The target is a head-tail adaptor protein: MISANMLRHTVTVKRLVKTQGMVQKTQAVMSGVPCTILPMSRENSVAYNISAYKAFDMYTNTDQIKVNDTVTDQSGRNYAVKALNPYENFDNVTHSHYVLELAA

The starting minibinder is: LSERERHEGERYYFMYLDYRESGGVFRDPEIDRLAAQAEATEDEDELARIAFRMWELMEAERRAA

A model of the two together, with the target as the first chain:
Amino acid sequence: MISANMLRHTVTVKRLVKTQGMVQKTQAVMSGVPCTILPMSRENSVAYNISAYKAFDMYTNTDQIKVNDTVTDQSGRNYAVKALNPYENFDNVTHSHYVLELAA
Amino acid sequence: LSERERHEGERYYFMYLDYRESGGVFRDPEIDRLAAQAEATEDEDELARIAFRMWELMEAERRAA
């Protein structure tokens, strides 16, 4: 579990959902999510095939965020969730680490 | 400390956390003690300085292995 003092950002998570009538709309599925977003190292950004200036790591205590969600930070920047970083021992996992790509 | 330096400190702390979450164990108990201090402080500059020290010790263990 990440301590609250390490989660200095608050984000909204948006997801493309099918509504009544099968029309797809992007909706906020979570708000006020504590996290920390940090620039990714150049070496790691290559591994994810993301331009170095657009690659970010996000750390949070929720596991409810999904690949292809949009994360919007307090300044209005939008990030696409590209991956969940897997841990080898899932029984002991107490936090989530997501890979983000800054949207244009 | 600059914003860049504070971000690097936070990265080093999360490297520690990811290693622990993957089942990793450090030989030097000072690393875990420093992590507890970082988790207790509300001063971003102090947190970054602690996390930088953690990184140095973690790298020393990595090179020794």
């Amino acid at each position: 579990m990440i301590s609250a003092n390490m989660l200095r950002h608050t984000v909204t998570v948006k997801r493309l959902v099918k509504t009544q009538g099968m029309v797809q709309k992007t909706q906020a599925v979570m708000s006020g999510v504590p996290c920390t977003i940090l620039p990714m190292s150049r070496e790691n950004s290559v591994a994810y095939n993301i331009s170095a200036y657009k690659a970010f790591d996000m750390y949070t205590n929720t596991d409810q965020i999904k690949v292809n969600d949009t994360v919007t930070d307090q300044s209005g920047r939008n990030y696409a969730v590209k991956a969940l970083n897997p841990y080898e021992n899932f029984d002991n996992v107490t936090h989530s680490h997501y890979v983000l790509e800054l949207a244009a | 400390l600059s914003e860049r330096e504070r971000h690097e400190g936070e990265r080093y702390y999360f490297m520690y956390l990811d290693y622990r979450e993957s089942g990793g164990v450090f030989r030097d108990p000072e690393i875990d003690r420093l992590a507890a201090q970082a988790e207790a402080t509300e001063d971003e500059d102090e947190l970054a300085r602690i996390a930088f020290r953690m990184w140095e010790l973690m790298e020393a263990e990595r090179r020794a292995a």

All structures and effects described here are computed predictions, untested in the laboratory.

## Round 1: Arg11→Phe

Binder Arg11, on helix 1, forms a salt bridge with target Asp57 and a hydrogen bond to the backbone of target Pro39. Replacing it with Phe is predicted to impair binding, so the starting design remains the running best. The variant cannot be placed reliably on the target, perhaps because Phe removes polar contacts without compensation.

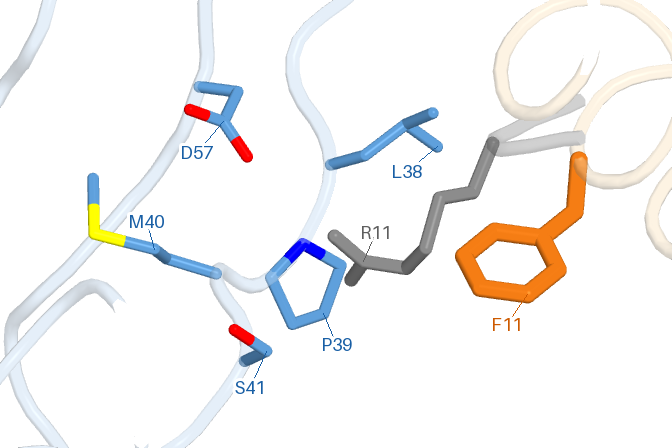
Arg11→Phe near target Pro39 and Asp57, with the old side chain gray, the new one orange and target residues blue. Only one of the repeated predictions is pictured each time, with dashes for its possible hydrogen bonds; some don't hold up in repeat predictions, and the text doesn't count them.

## Round 2: Glu21→Gln

Farther along helix 1, Glu21 lies against target Tyr87, Val93, Thr94 and His95, hydrogen-bonding to Thr94. The predicted effect of Gln is positive, and it is carried forward. Gln21 keeps the Thr94 bonds and adds others to the backbone and side chain of His95, although binder Leu17 loses contact with that histidine. The amide probably suits this loop because it both donates and accepts hydrogen bonds.

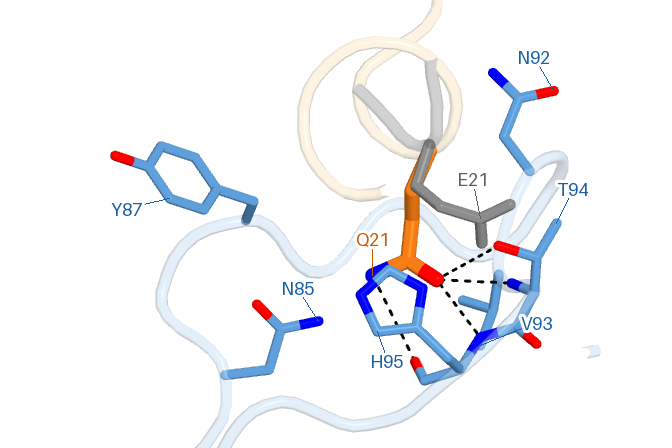
Glu21→Gln beside target Val93, Thr94 and His95.

## Round 3: Ala51→Gly

Ala51, in binder helix 3, has no lasting contact with the target. Gly is expected to enhance affinity and joins the running best. It makes no steady contact either, but binder Phe14 regains a contact with target Leu38. A small shift in helix packing might be responsible.

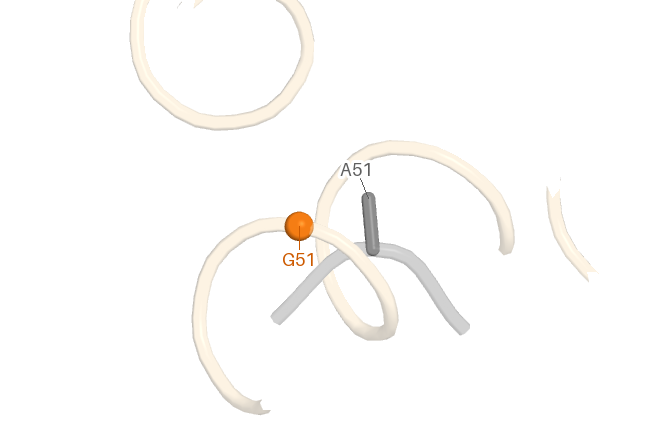
Ala51→Gly, with no target residue near enough to show.

## Round 4: Asp18→Glu

On helix 1, binder Asp18 hydrogen-bonds to target His95 and His97. Lengthening it to Glu is predicted to impair binding severely, and Asp stays. Glu18 reaches target Tyr59 and Tyr87 and still bonds to His97, but not to His95. Binder Gln21 and Ala38 also lose contacts, suggesting that the extra methylene disturbs the wider fit.

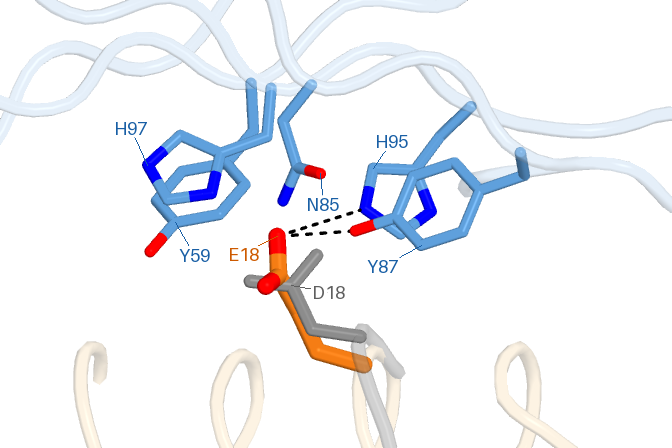
Asp18→Glu among target Tyr59, Tyr87, His95 and His97.

## Round 5: Phe14→Met

Phe14, midway along helix 1, covers target Ile2, Met6, Thr36, Leu38 and Tyr59. Met has a negative predicted effect and is dropped. It touches only Thr36 and Tyr59, and binder Ala38 loses its backbone bond to target Asn5. A slender chain likely covers this largely nonpolar patch less well than a ring.

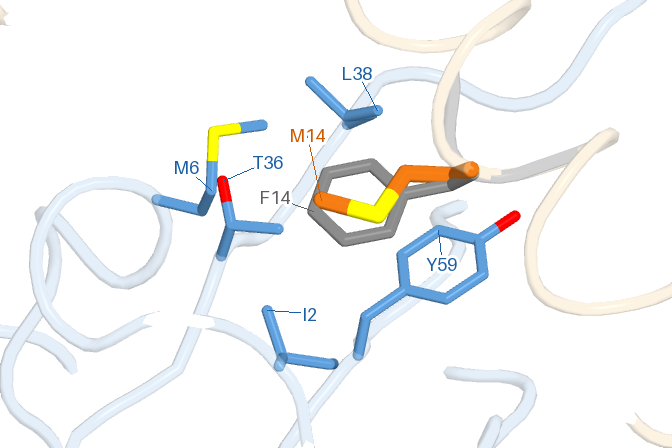
Phe14→Met with target Ile2, Met6, Thr36, Leu38 and Tyr59.

## Round 6: Ala40→Gln

Ala40, at the end of binder helix 2, only grazes target Asn5. Gln is predicted to be helpful and is kept. Its contact with Asn5 is just as marginal, so the contacts do not explain the gain.

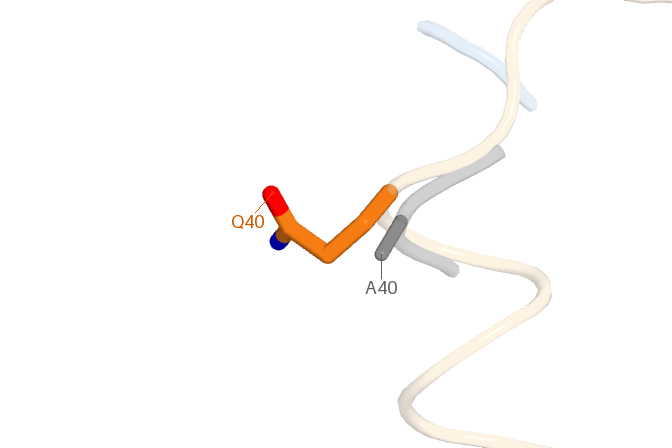
Ala40→Gln, with no target residue within drawing range.

## Round 7: His7→Asp/Glu10→Ile/Gln37→Leu

In helix 1, His7 rests on target Leu38 and Pro39, while Glu10 touches Leu38 and forms a salt bridge with target Arg8. Gln37, in helix 2, has no steady target partner. Together the substitutions are predicted to improve binding, and all are retained.

Asp7 keeps the same neighbours, Ile10 contacts Leu38 without the salt bridge, and Leu37 remains uninvolved. Pairing nonpolar Ile with a leucine is plausibly favorable, but no substitution can be credited individually.

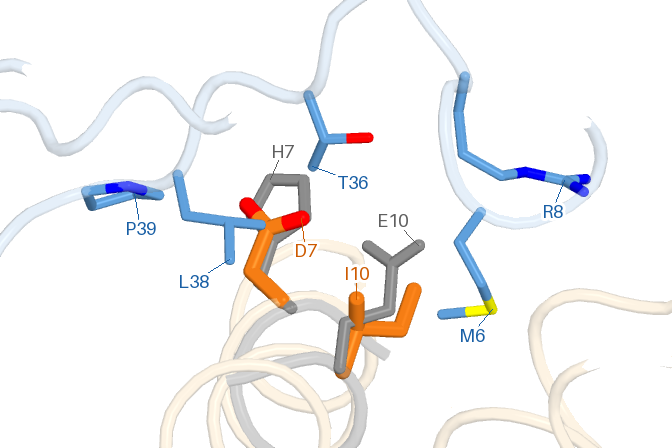
His7→Asp/Glu10→Ile near target Arg8, Leu38 and Pro39.

## Round 8: Gln21→Asn/Ser22→Ala

Binder Gln21 touches target Val93 and bonds to Thr94 and His95, while its neighbour Ser22 skims target Glu88. This pair is expected to reduce affinity and is discarded. Asn21 still bonds to Thr94 but loses Val93 and the His95 hydrogen bonds, and Ala22 merely brushes target Tyr87 and Asn89. The shorter amide may lack reach, though Ala22 could contribute.

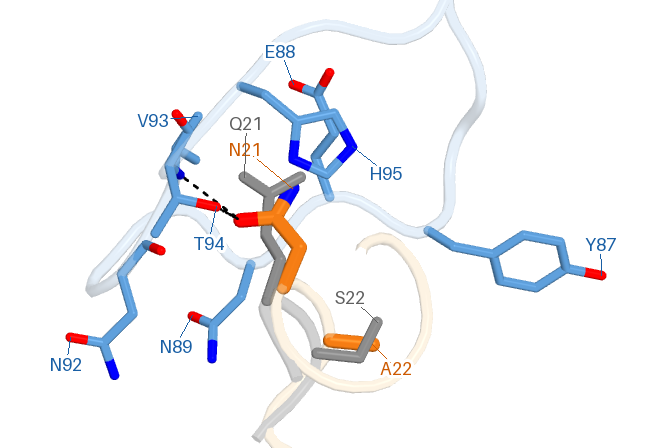
Gln21→Asn/Ser22→Ala beside target Glu88, Val93, Thr94 and His95.

## Round 9: Glu42→Thr

In the loop between binder helices 2 and 3, the backbone of Glu42 hydrogen-bonds to target Arg8. Thr is predicted to be about neutral, leaving the running best unchanged. Thr42 makes no steady contact and binder Glu44 loses its packing against Arg8, but binder Asp7 gains a salt bridge to that arginine, possibly offsetting the losses.

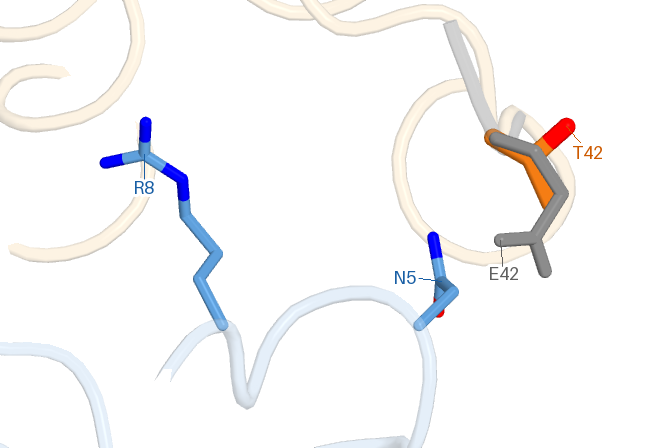
Glu42→Thr near target Asn5 and Arg8.

## Round 10: Asp18→Phe/Gln21→Leu/Ser22→Pro

Between them, binder Asp18 and Gln21 hydrogen-bond to target Thr94, His95 and His97, while binder Ser22 lightly touches target Glu88. The predicted effect is strongly negative, and none of the substitutions is kept.

Phe18 lies against target Tyr59, Tyr87 and His95 through His97, Pro22 meets target Phe90, and Leu21 disengages. The new packing apparently cannot replace the hydrogen bonds, and proline may also distort the helix end.

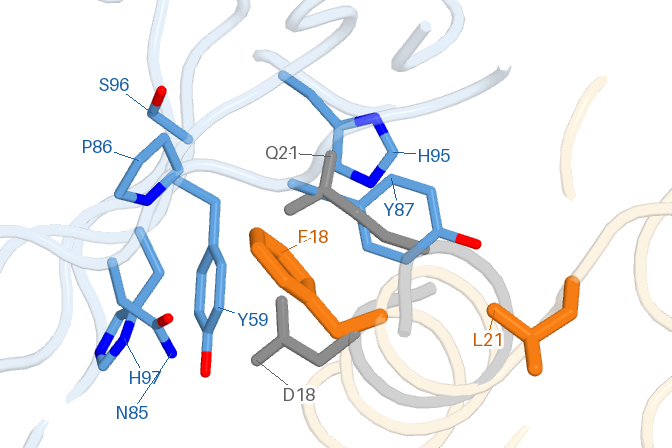
Asp18→Phe/Gln21→Leu with target Tyr59, Tyr87, His95 and His97.

## Round 11: Asp18→Trp/Gln40→Asp

Binder Asp18 links target His95 and His97, whereas binder Gln40 hardly reaches target Asn5. The combination is predicted to be very harmful and is rejected. No reliable bound arrangement emerges. Bulky Trp in a polar site is the likelier cause, although this round does not isolate it.

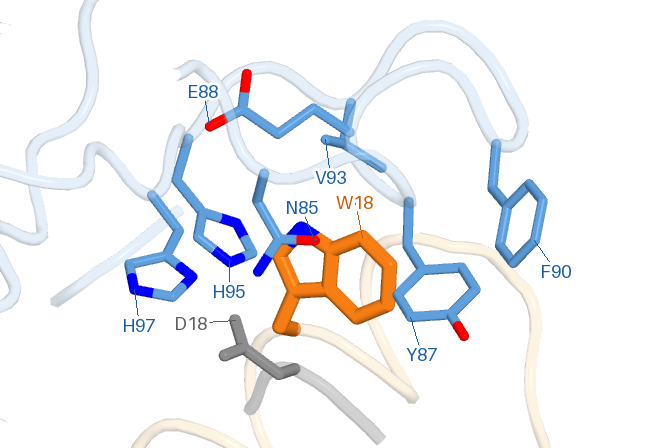
Asp18→Trp near target Tyr87, His95 and His97.

## Round 12: Arg11→Tyr/Leu47→Gln

Binder Arg11 engages target Pro39, Met40 and Asp57, and Leu47 on helix 3 sits against target Met6 and Arg8. The pair is expected to enhance affinity, and both enter the running best.

Tyr11 settles on target Leu38. Gln47 keeps the Met6 contact and hydrogen-bonds to target Arg8 and the Asn5 backbone. Binder Ile10 and Ala38 now also touch Met6, and binder Glu39 gains a backbone bond to target Ser3 as Ala38 loses its bond to Asn5. Given the predicted harm from Phe11, the benefit could come from Gln47, the tyrosine hydroxyl or the substitutions accumulated since round 1.

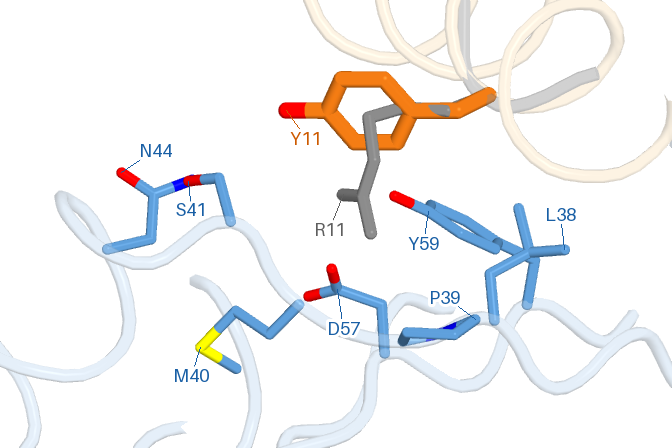
Arg11→Tyr beside target Leu38, Pro39, Met40 and Asp57.

## Round 13: Arg6→Tyr/Ser22→Asn

At opposite ends of helix 1, Arg6 grazes target Arg8 and Ser22 now has no steady partner. These substitutions are predicted to impair binding and are set aside. Tyr6 leans on Arg8, and Asn22 touches target Tyr87 and bonds to the Glu88 backbone. However, binder Ile10 and Phe14 both lose target Met6, so gains at the edges may come at the expense of central packing.

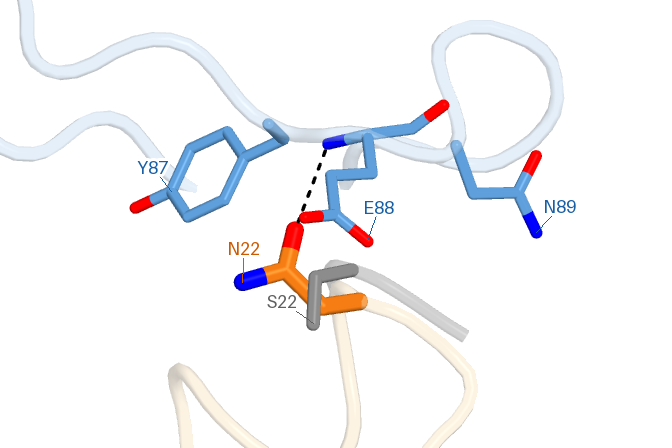
Ser22→Asn with target Tyr87, Glu88 and Asn89.

## Round 14: Glu39→Asp/Thr41→Val/Glu42→Thr

Around the end of binder helix 2, the Glu39 backbone bonds to target Ser3 and Asn5. Binder Thr41 also bonds to Asn5 through its backbone, and Glu42 just brushes it. Little change in affinity is expected, so the running best stands. Asp39 preserves the bonds, probably because they depend on the main chain, while Val41 and Thr42 only skim Asn5.

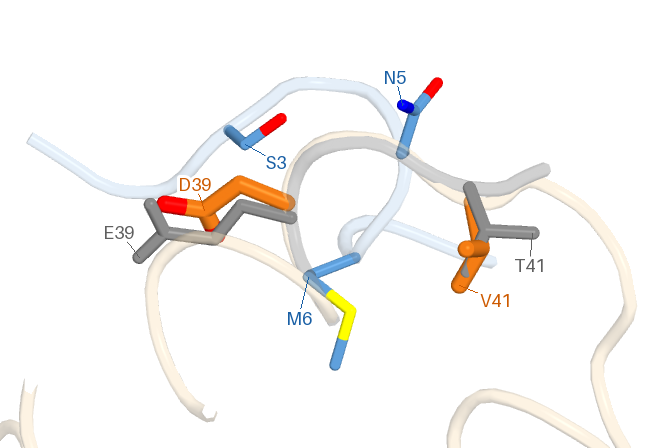
Glu39→Asp/Thr41→Val near target Ser3, Asn5 and Met6.

## Round 15: Asp18→Leu

Binder Asp18, the partner of target His95 and His97, becomes a nonpolar residue of similar shape. This is expected to reduce affinity sharply, and Asp is retained. The variant has no dependable binding position. Since the Leu side chain cannot hydrogen-bond, the result suggests that polarity matters here as well as length.

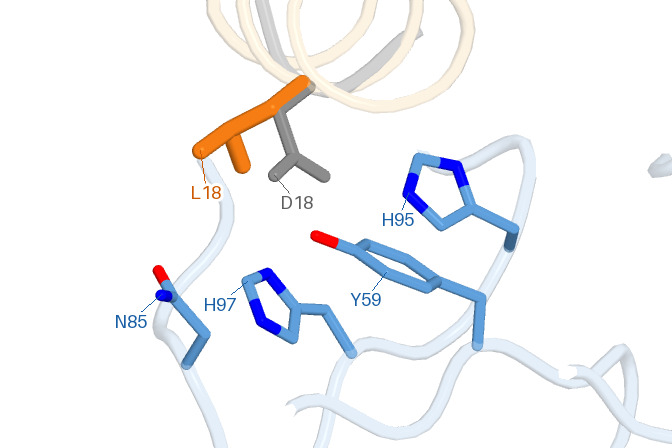
Asp18→Leu, overlaid on the earlier design's pose, near target His95 and His97.

## Round 16: Arg6→Gln/Glu44→Asp

Binder Arg6 makes glancing contact with target Arg8, which forms a salt bridge with Glu44 on binder helix 3. The predicted effect is negative, and neither substitution is adopted. Gln6 remains peripheral, while Asp44 keeps the packing and salt bridge and adds a backbone bond to Arg8. These contacts leave the decline unexplained.

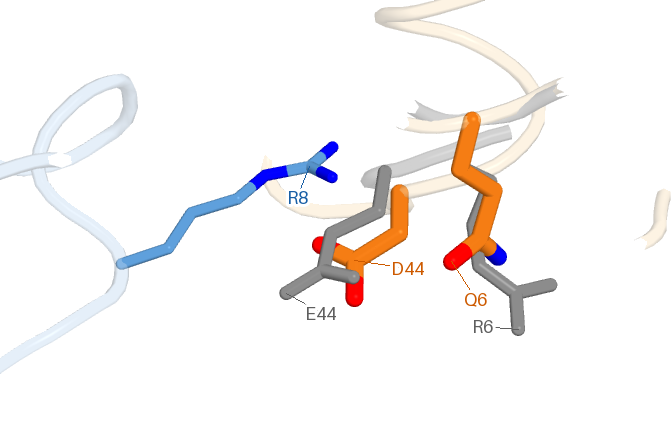
Arg6→Gln/Glu44→Asp around target Arg8.

## Round 17: Gln40→Glu

Binder Gln40 sits at the fringe of the interface, by target Asn5. Glu is predicted to be harmless but no real help, so Gln stays. Glu40 likewise scarcely meets Asn5, which may be why its charge matters little.

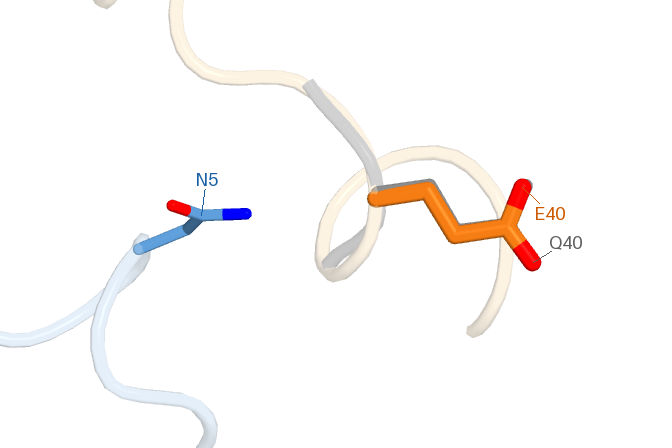
Gln40→Glu near target Asn5.

## Round 18: Asp7→Glu

Binder Asp7 lies against target Leu38 and Pro39. With Glu, predicted binding is about the same, and the running best keeps Asp. The contacts persist, suggesting room for either side-chain length.

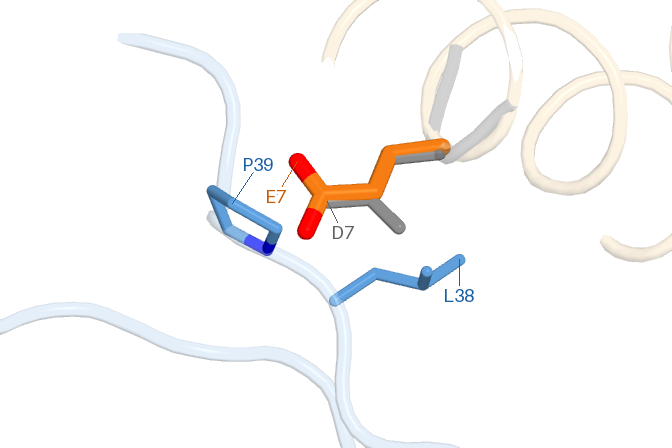
Asp7→Glu beside target Leu38 and Pro39.

## Round 19: Phe14→Val

Binder Phe14 now spans target Ile2, Met6, Thr36 and Tyr59. Val is predicted to be highly harmful and is not kept. The variant yields no trustworthy complex. Val is probably too small to cover the patch, and its β-branching is also less suited to a helix.

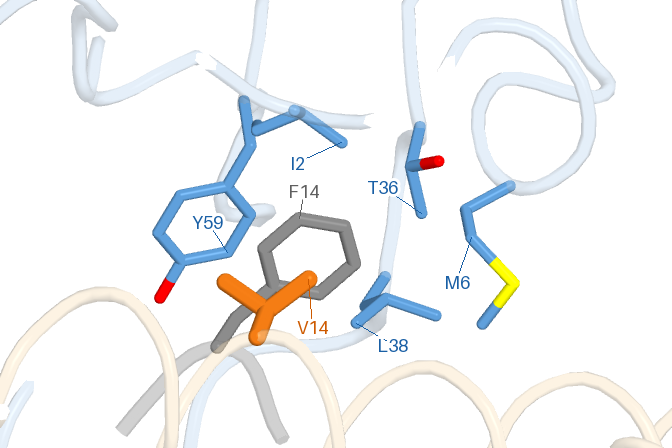
Phe14→Val with target Ile2, Met6, Thr36 and Tyr59.

## What the predictions favor

The overall best design comes from round 12 and is predicted to bind far better than the start, with a confidently modelled interface. It carries His7→Asp/Glu10→Ile/Arg11→Tyr/Glu21→Gln/Gln37→Leu/Ala40→Gln/Leu47→Gln/Ala51→Gly.

Its sequence is: LSERERDEGIYYYFMYLDYRQSGGVFRDPEIDRLAALAEQTEDEDEQARIGFRMWELMEAERRAA

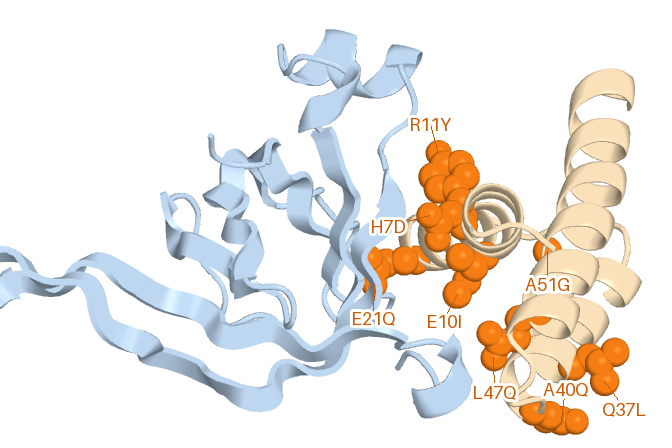
The final complex, with the target pale blue, the binder pale orange and side chains that differ from the start as orange spheres.

The predictions favor a nonpolar face on binder helix 1, with a broad aromatic ring at position 14 and Ile10, Tyr11 and Tyr13 around it, covering the target's Met6 and Leu38 region. Beside this, they favor precisely sized polar groups: a short carboxylate at binder position 18 for target His95 and His97, and a Gln amide at position 21 for target Thr94 and His95.

Near the target's N-terminus, the backbones of binder residues 39 and 41 hold target Asn5, while binder Glu44 and Gln47 offer an acid and an amide to target Arg8. Binder Gly51 and Gln40 are also favored, despite little or no direct contact, and positions 7 and 39 to 42 tolerate some variation.

The substitutions to avoid, on these predictions, are those that replace binder Phe14 with a smaller, nonaromatic residue or make Asp18 longer or nonpolar. Less certainly, the same goes for shortening Gln21 or removing its amide, and for adding edge contacts at the cost of packing around target Met6.